Designing a minibinder against the nucleoside diphosphate kinase regulator from Gilvimarinus

Target sequence: MAVKKPKIVVSQDVYETLCRMIDARDGDPAAELLLDELERAKRVKPGKLPRDVVTVNSKVTFVVQSTSKSYTYQLVYPQHVSGNAQALSVFSPAGSALLGLSPGQSIDWPVKSGQSSVIEVTTVEPPEKG

Starting minibinder: SLYERAEAYANLAKNDFEIAVEPKYMVEFAAEQAINLLDEGMVLAKLDEGSESEEERKERERIEKRLEELKEKVKKTLEEWKRNN

Computed backbone of the complex, before any changes:
């Protein structure tokens, strides 16, 4: 049984940037999956996005429940990454699943029937403003 | 630099795929994405084919080798996953 991802909140600027990148990735299944999430997301002005909501350039710590392993990565637009070995693409399955979540929120990864993995966000550090 | 960008793609591919494999979350899709990132990194690494210093050549060869090794690891892991799933 597939469990729906919670309705996420994204800022308008990230929404627009991702949509442009998705348009440029015509025929890319990763882009199509992310587009489905964005179309059902609540969009807010950039100043209205809560600071503990995962967005692009957030540093996210999360646990994969099936393995109990914890990870800390910065979620990035892949074309903007440089120099950070601890980055995760927003177009990856894990990166797209994390977008829009807050600490304490979990999502079931849609795997084969009878198999599931739960990702739980533990901390979110917002993008550095300078 | 092109080599820093190519290494960044290698890091992304490694991270994206490793997180997907253990919980078996969309492994085929994650492998495809990782291979695309690694191919992009290889294109960047090869763009600097003009005159290059000895240090630049060694760095390019190191990055190309890493990209190739990661791509083979992703393919091998995907094949093993398919046999077991």
């Amino acid at each position: 049984m597939a469990v729906k991802k919670p309705k996420i909140v994204v800022s308008q600027d990230v929404y627009e940037t991702l949509c442009r990148m998705i348009d440029a990735r015509d025929g890319d299944p990763a882009a199509e999956l992310l587009l489905d999430e964005l179309e059902r997301a609540k969009r807010v002005k950039p100043g209205k996005l809560p600071r503990d909501v995962v967005t692009v350039n957030s540093k996210v710590t999360f646990v994969v429940q099936s393995t109990s392993k914890s990870y800390t990565y910065q979620l990035v637009y892949p074309q903007h990454v440089s120099g950070n070995a601890q980055a995760l693409s927003v177009f990856s399955p894990a990166g797209s699943a994390l977008l829009g979540l807050s600490p304490g929120q979990s999502i079931d990864w849609p795997v084969k029937s009878g198999q599931s993995s739960v990702i739980e966000v533990t901390t979110v550090e917002p993008p550095e403003k300078g | 630099s092109l080599y820093e960008r190519a290494e960044a793609y290698a890091n992304l591919a490694k991270n994206d795929f490793e997180i997907a494999v253990e919980p078996k979350y969309m492994v085929e899709f994650a492998a495809e994405q990782a291979i695309n990132l690694l191919d992009e990194g290889m294109v960047l690494a090869k763009l600097d084919e003009g005159s290059e210093s000895e240090e630049e050549r060694k760095e390019r060869e190191r990055i190309e080798k890493r990209l190739e090794e990661l791509k083979e690891k992703v393919k091998k892991t995907l094949e093993e996953w398919k046999r077991n799933n």

All structures and effects described here were predicted by computer and assessed at the binding interface, rather than measured.

The first mutant, Y9K, was computed to be strongly unfavorable. Y9, on the binder's first helix, only grazed the target's P78 and Q79, yet with lysine no reliable pose emerged. Such light contact does not explain the size of the effect.

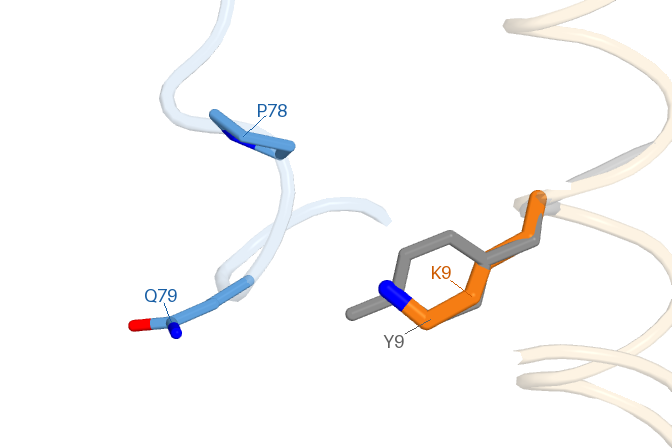
Y9K superposed on the earlier pose, with the old side chain gray, the new one orange, and target P78 and Q79 blue. Each close-up shows one of several predicted models, with close polar atoms joined by dashes; the text counts only contacts that most of the models share.

L12H was computed to be highly unfavorable. The binder's leucine nestled among target P78, V81, A87, L88 and S89, and the histidine mutant could not be placed with confidence. A polar ring probably suited this largely nonpolar pocket poorly.

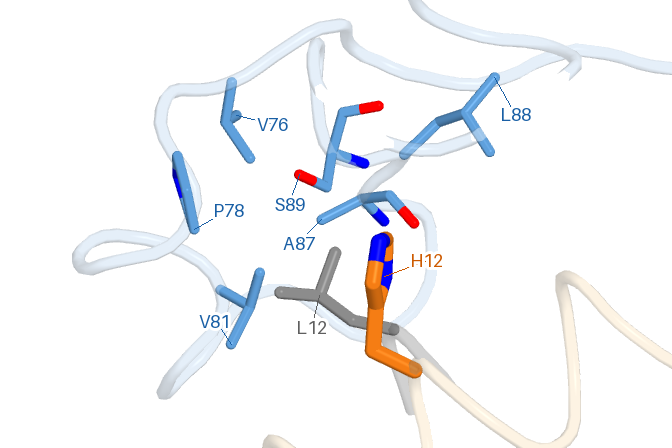
L12H with target V76, P78, V81, A87, L88 and S89.

For N11R, the computed effect was unfavorable. Binder N11 had rested against target A85, while arginine left the binding mode uncertain. A long, charged side chain may have been awkward beside that small residue.

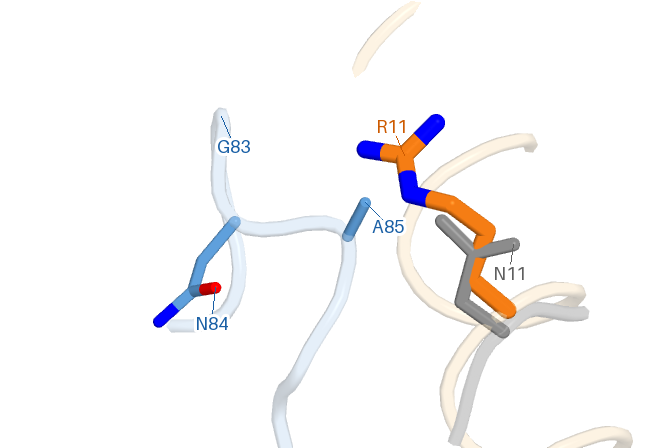
N11R beside target G83, N84 and A85.

A8V came out as unfavorable in the calculation. The binder's alanine lay against target V81, and valine gave no dependable pose. Both are nonpolar, so the added branching may have crowded a close approach.

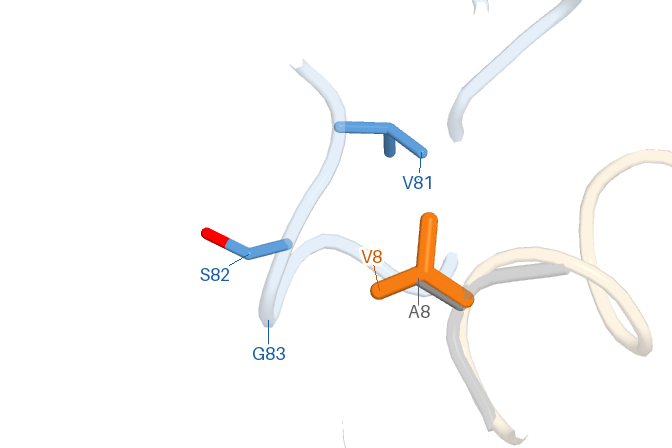
A8V overlaid on the earlier pose, near target V81, S82 and G83.

P23K was computed to be very unfavorable. At the end of the binder's first helix, proline sat against target V64 and W109; with lysine, the placement became unreliable. That hydrophobic patch presumably offered little to compensate a charge.

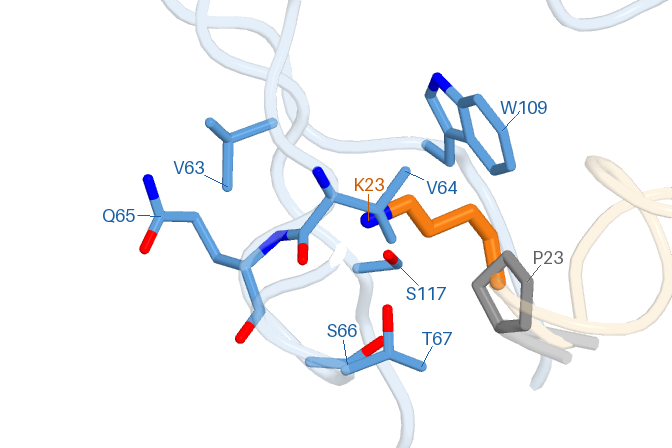
P23K superposed on the earlier pose, with target V64, W109, S117 and neighbors.

The replacement A30D had a large unfavorable computed effect. A30, on the binder's second helix, touched target P93, and the aspartate mutant had no trustworthy pose. Alanine's small methyl group likely fitted the proline ring better than a bulkier carboxylate could.

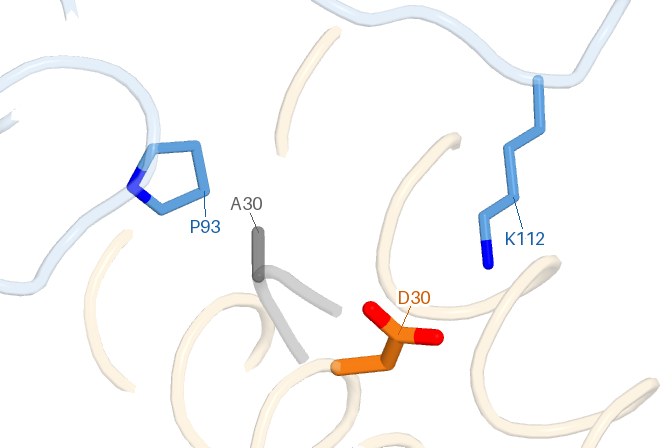
A30D with target P93 and K112.

L12N was computed to be strongly unfavorable. Leucine's packing around target P78, V81 and L88 gave way to an uncertain arrangement. Asparagine is similar in size and shape, which suggested that the pocket also needed hydrophobicity.

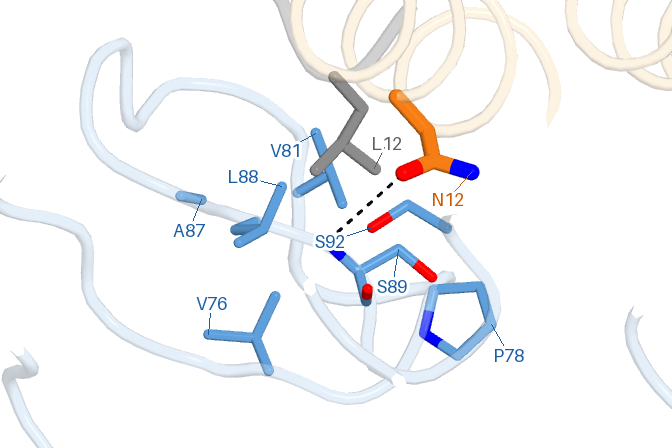
L12N among target V76, P78, V81, A87, L88, S89 and S92.

With L12F, the prediction was unfavorable. Phenylalanine kept the position hydrophobic, but no confident pose replaced leucine's fit in the pocket. The larger, flat ring may have been the wrong shape.

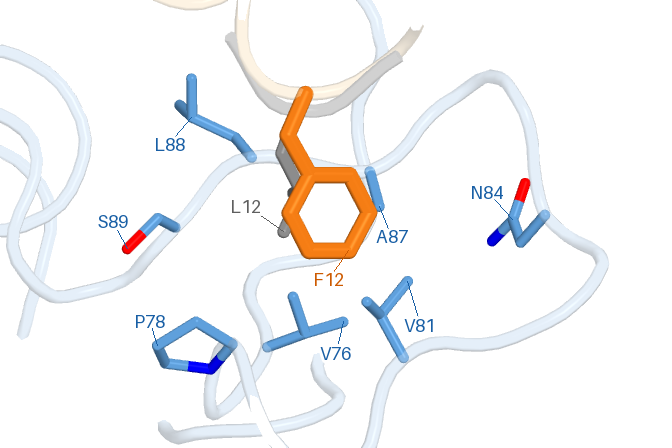
L12F overlaid on the earlier pose, with target P78, V81, L88 and neighbors.

K24G was computed to be strongly favorable and became the current lead. In the loop after the binder's first helix, lysine had only brushed target V111, and glycine just skimmed P110 and V111. Nearby, binder E22 gained a hydrogen bond to target Y71. Glycine's backbone freedom may have let the turn settle, though its own contacts explained little.

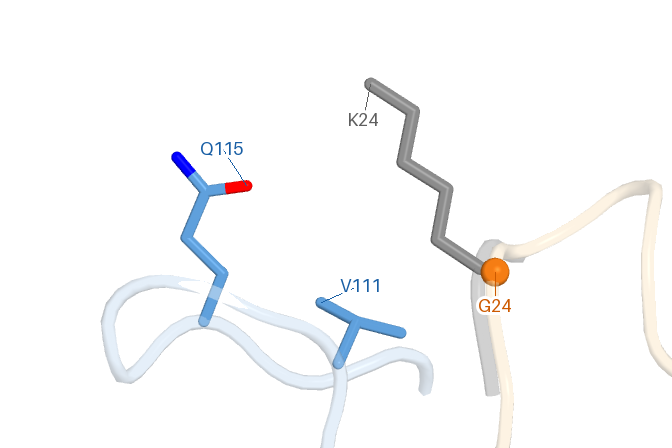
K24G near target V111 and Q115.

Made on the current lead, D16A was computed to be highly unfavorable. The binder's aspartate had hydrogen-bonded to the backbone of target S89 and lain against S89 and S92. Alanine cannot make that side-chain bond, and the mutant lacked a reliable pose, suggesting that D16 was a polar anchor.

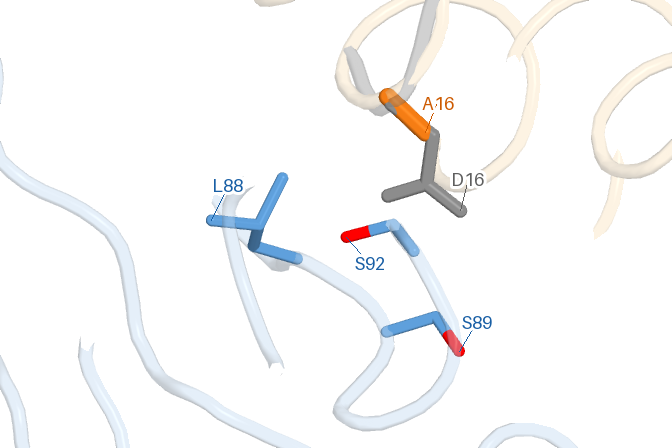
D16A superposed on the earlier pose, with target L88, S89 and S92.

The calculation rated L12E very unfavorable. In the current lead, leucine also reached target V76, along with its earlier partners. Glutamate could not be confidently positioned, plausibly because burying a charge among these residues is costly.

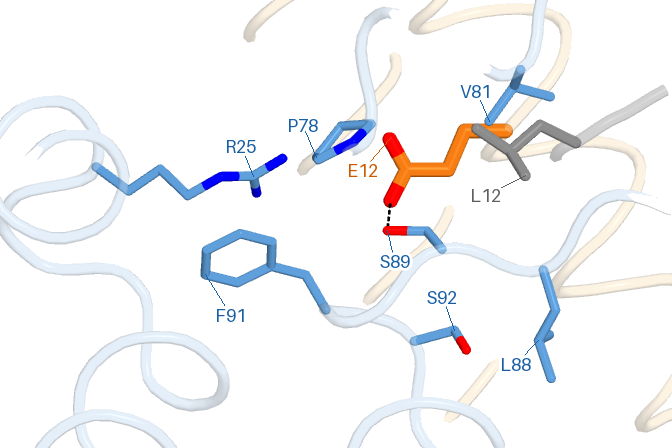
L12E with target R25, P78, V81, L88, S89, F91 and S92.

L12D, too, was computed to be strongly unfavorable. The shorter acid left the pose unresolved where leucine had filled the pocket, consistent with the same need for a nonpolar side chain.

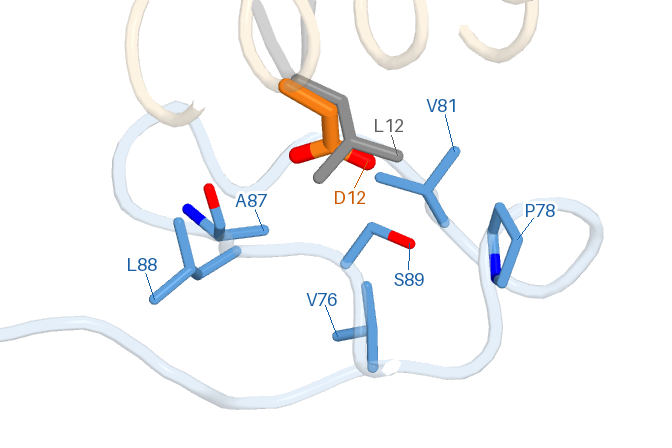
L12D overlaid on the earlier pose, among target V76, P78, V81, A87, L88 and S89.

F29I was computed to be favorable and joined K24G in the current lead. On the binder's second helix, phenylalanine had pressed against target P29, L33 and P93, whereas isoleucine only lightly met target A30 and P93. Binder Q33, however, gained a hydrogen bond to the backbone of target F91. Removing the ring may have let the helix sit where that bond could form.

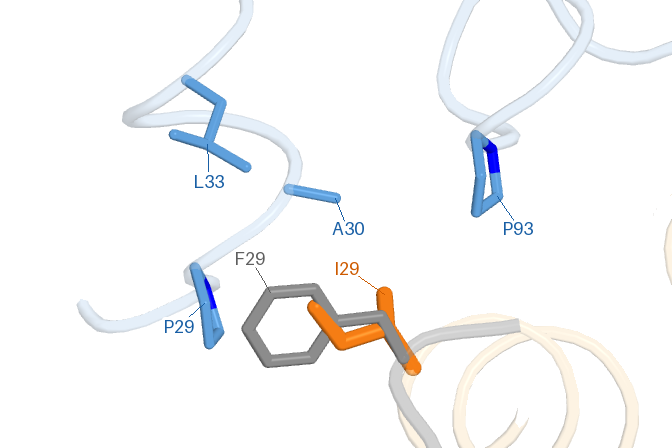
F29I with target P29, A30, L33 and P93.

For A30P, the computed outcome was highly unfavorable. Proline still touched target P93, as alanine had, but binder M26 lost its contact with that residue, and binder I19 traded target A94 for Y73 and L88. Proline lacks the backbone NH that a helix uses, so it may have distorted this stretch. Together with A30D, this pointed to a small, helix-friendly residue here.

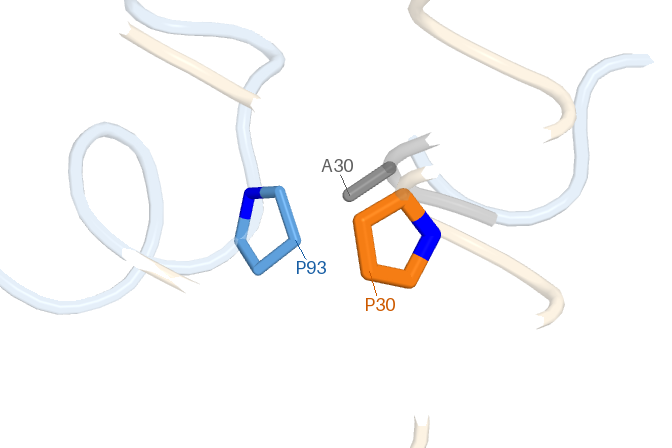
A30P beside target P93.

P23I proved favorable in the calculation and was added to the current lead. Isoleucine kept proline's packing against target V64 and W109, and its backbone now hydrogen-bonded to W109 and S117. Elsewhere, binder I19 gained contact with target Y73, and binder Y25 bonded to the backbone of target V3. Binder E22 gave up its contact and salt bridge with target K69 while settling against Y71. Unlike lysine, isoleucine stayed nonpolar, and it probably also relaxed the backbone constraint imposed by proline.

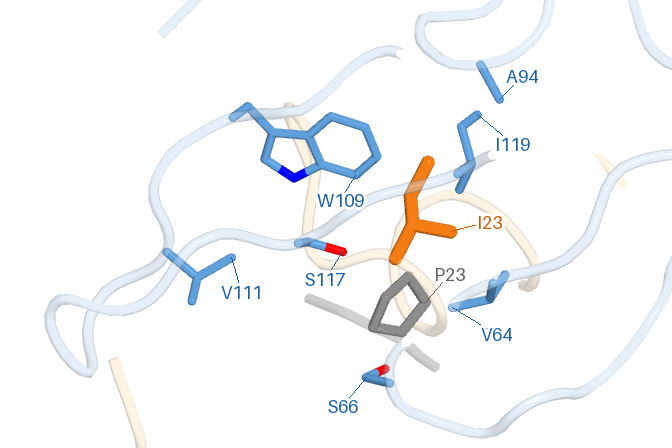
P23I with target V64, W109, S117 and neighbors.

R5Y was computed to be essentially neutral and was not kept. Near the start of the binder's first helix, arginine had only grazed target Q79, while tyrosine leaned on V81. Binder I19 and E22 picked up target L88 and V64, respectively, but binder A8 lost target S82, and binder Y25 lost its packing and hydrogen bond with target V3. The gains and losses appeared to cancel.

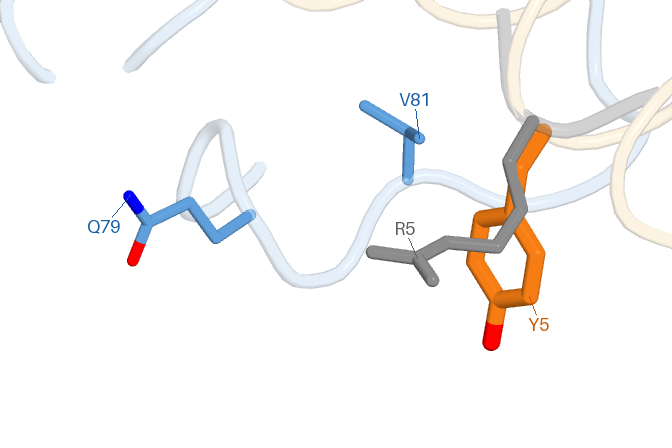
R5Y near target Q79 and V81.

L12F, this time on the lead carrying P23I/K24G/F29I, was computed to be strongly unfavorable. Phenylalanine retained target P78 and V81 but lost V76, A87, L88 and S89, and the binder shifted. Its A8 and Y9 came away from target V81, and new contacts by its N15, I19 and I23 did not make up the difference. The ring apparently could not sit as deep as leucine.

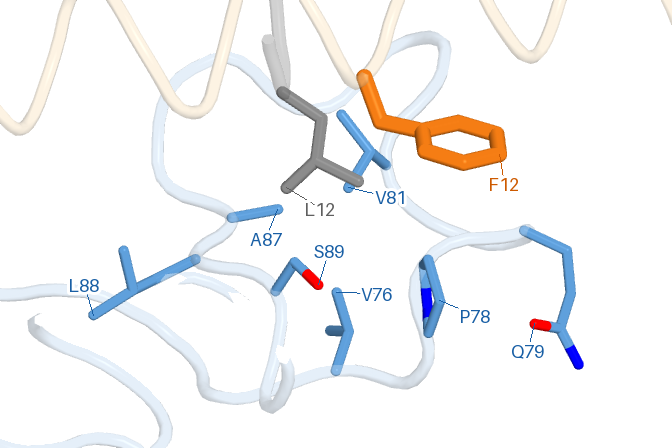
L12F among target V76, P78, Q79, V81, A87, L88 and S89.

The computed effect of N15L was very unfavorable. The binder's asparagine had lain against target Y73 and hydrogen-bonded to the backbone of A87; leucine did neither and touched V81 instead. The pose moved, with binder A8 and Y9 again losing V81, although binder I19, I23 and Y25 found new partners. The amide's hydrogen bond likely helped hold the helix in register.

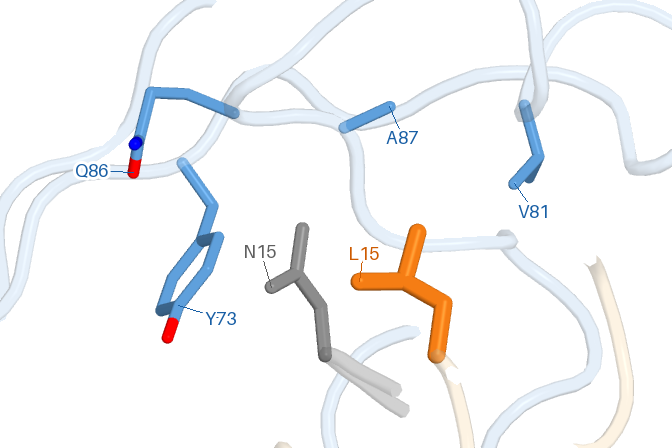
N15L with target Y73, V81, Q86 and A87.

The best design overall was P23I/K24G/F29I, computed to be far more favorable than the start, with a confidently predicted interface.

Final sequence: SLYERAEAYANLAKNDFEIAVEIGYMVEIAAEQAINLLDEGMVLAKLDEGSESEEERKERERIEKRLEELKEKVKKTLEEWKRNN

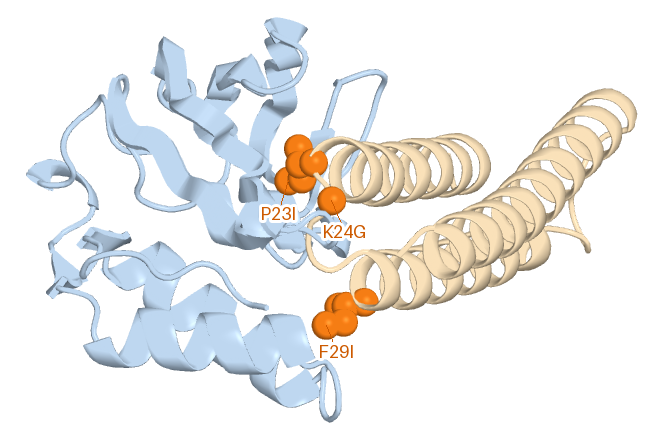
The final complex, with the target pale blue, the binder pale orange, and the changed side chains as orange spheres.

For this target, the predictions favored a first helix that combined close nonpolar packing with hydrogen bonds to the target's backbone. On the binder, that meant leucine at 12 in the pocket around target V76, P78, V81 and L88, with N15 and D16 bonding to target A87 and S89. Small A8 and aromatic Y9 were preferred beside target V81, and N11 over arginine. Binder I19 lay against target F62, Y71, Y73 and A94, and E22 bonded to T67 and Y71, though neither position was varied.

Around the binder's turn, the models favored nonpolar isoleucine at 23 against target V64 and W109, followed by flexible glycine at 24. The unchanged Y25 and M26 covered target P93. On the second helix, isoleucine was preferred to phenylalanine at 29, and alanine at 30, with binder Q33 reaching target D28 and the backbone of F91. The predictions argued against polar, charged or aromatic residues at binder position 12, nonpolar replacements at 15 or 16, extra bulk at 8, lysine at 9 or 23, and aspartate or proline at 30.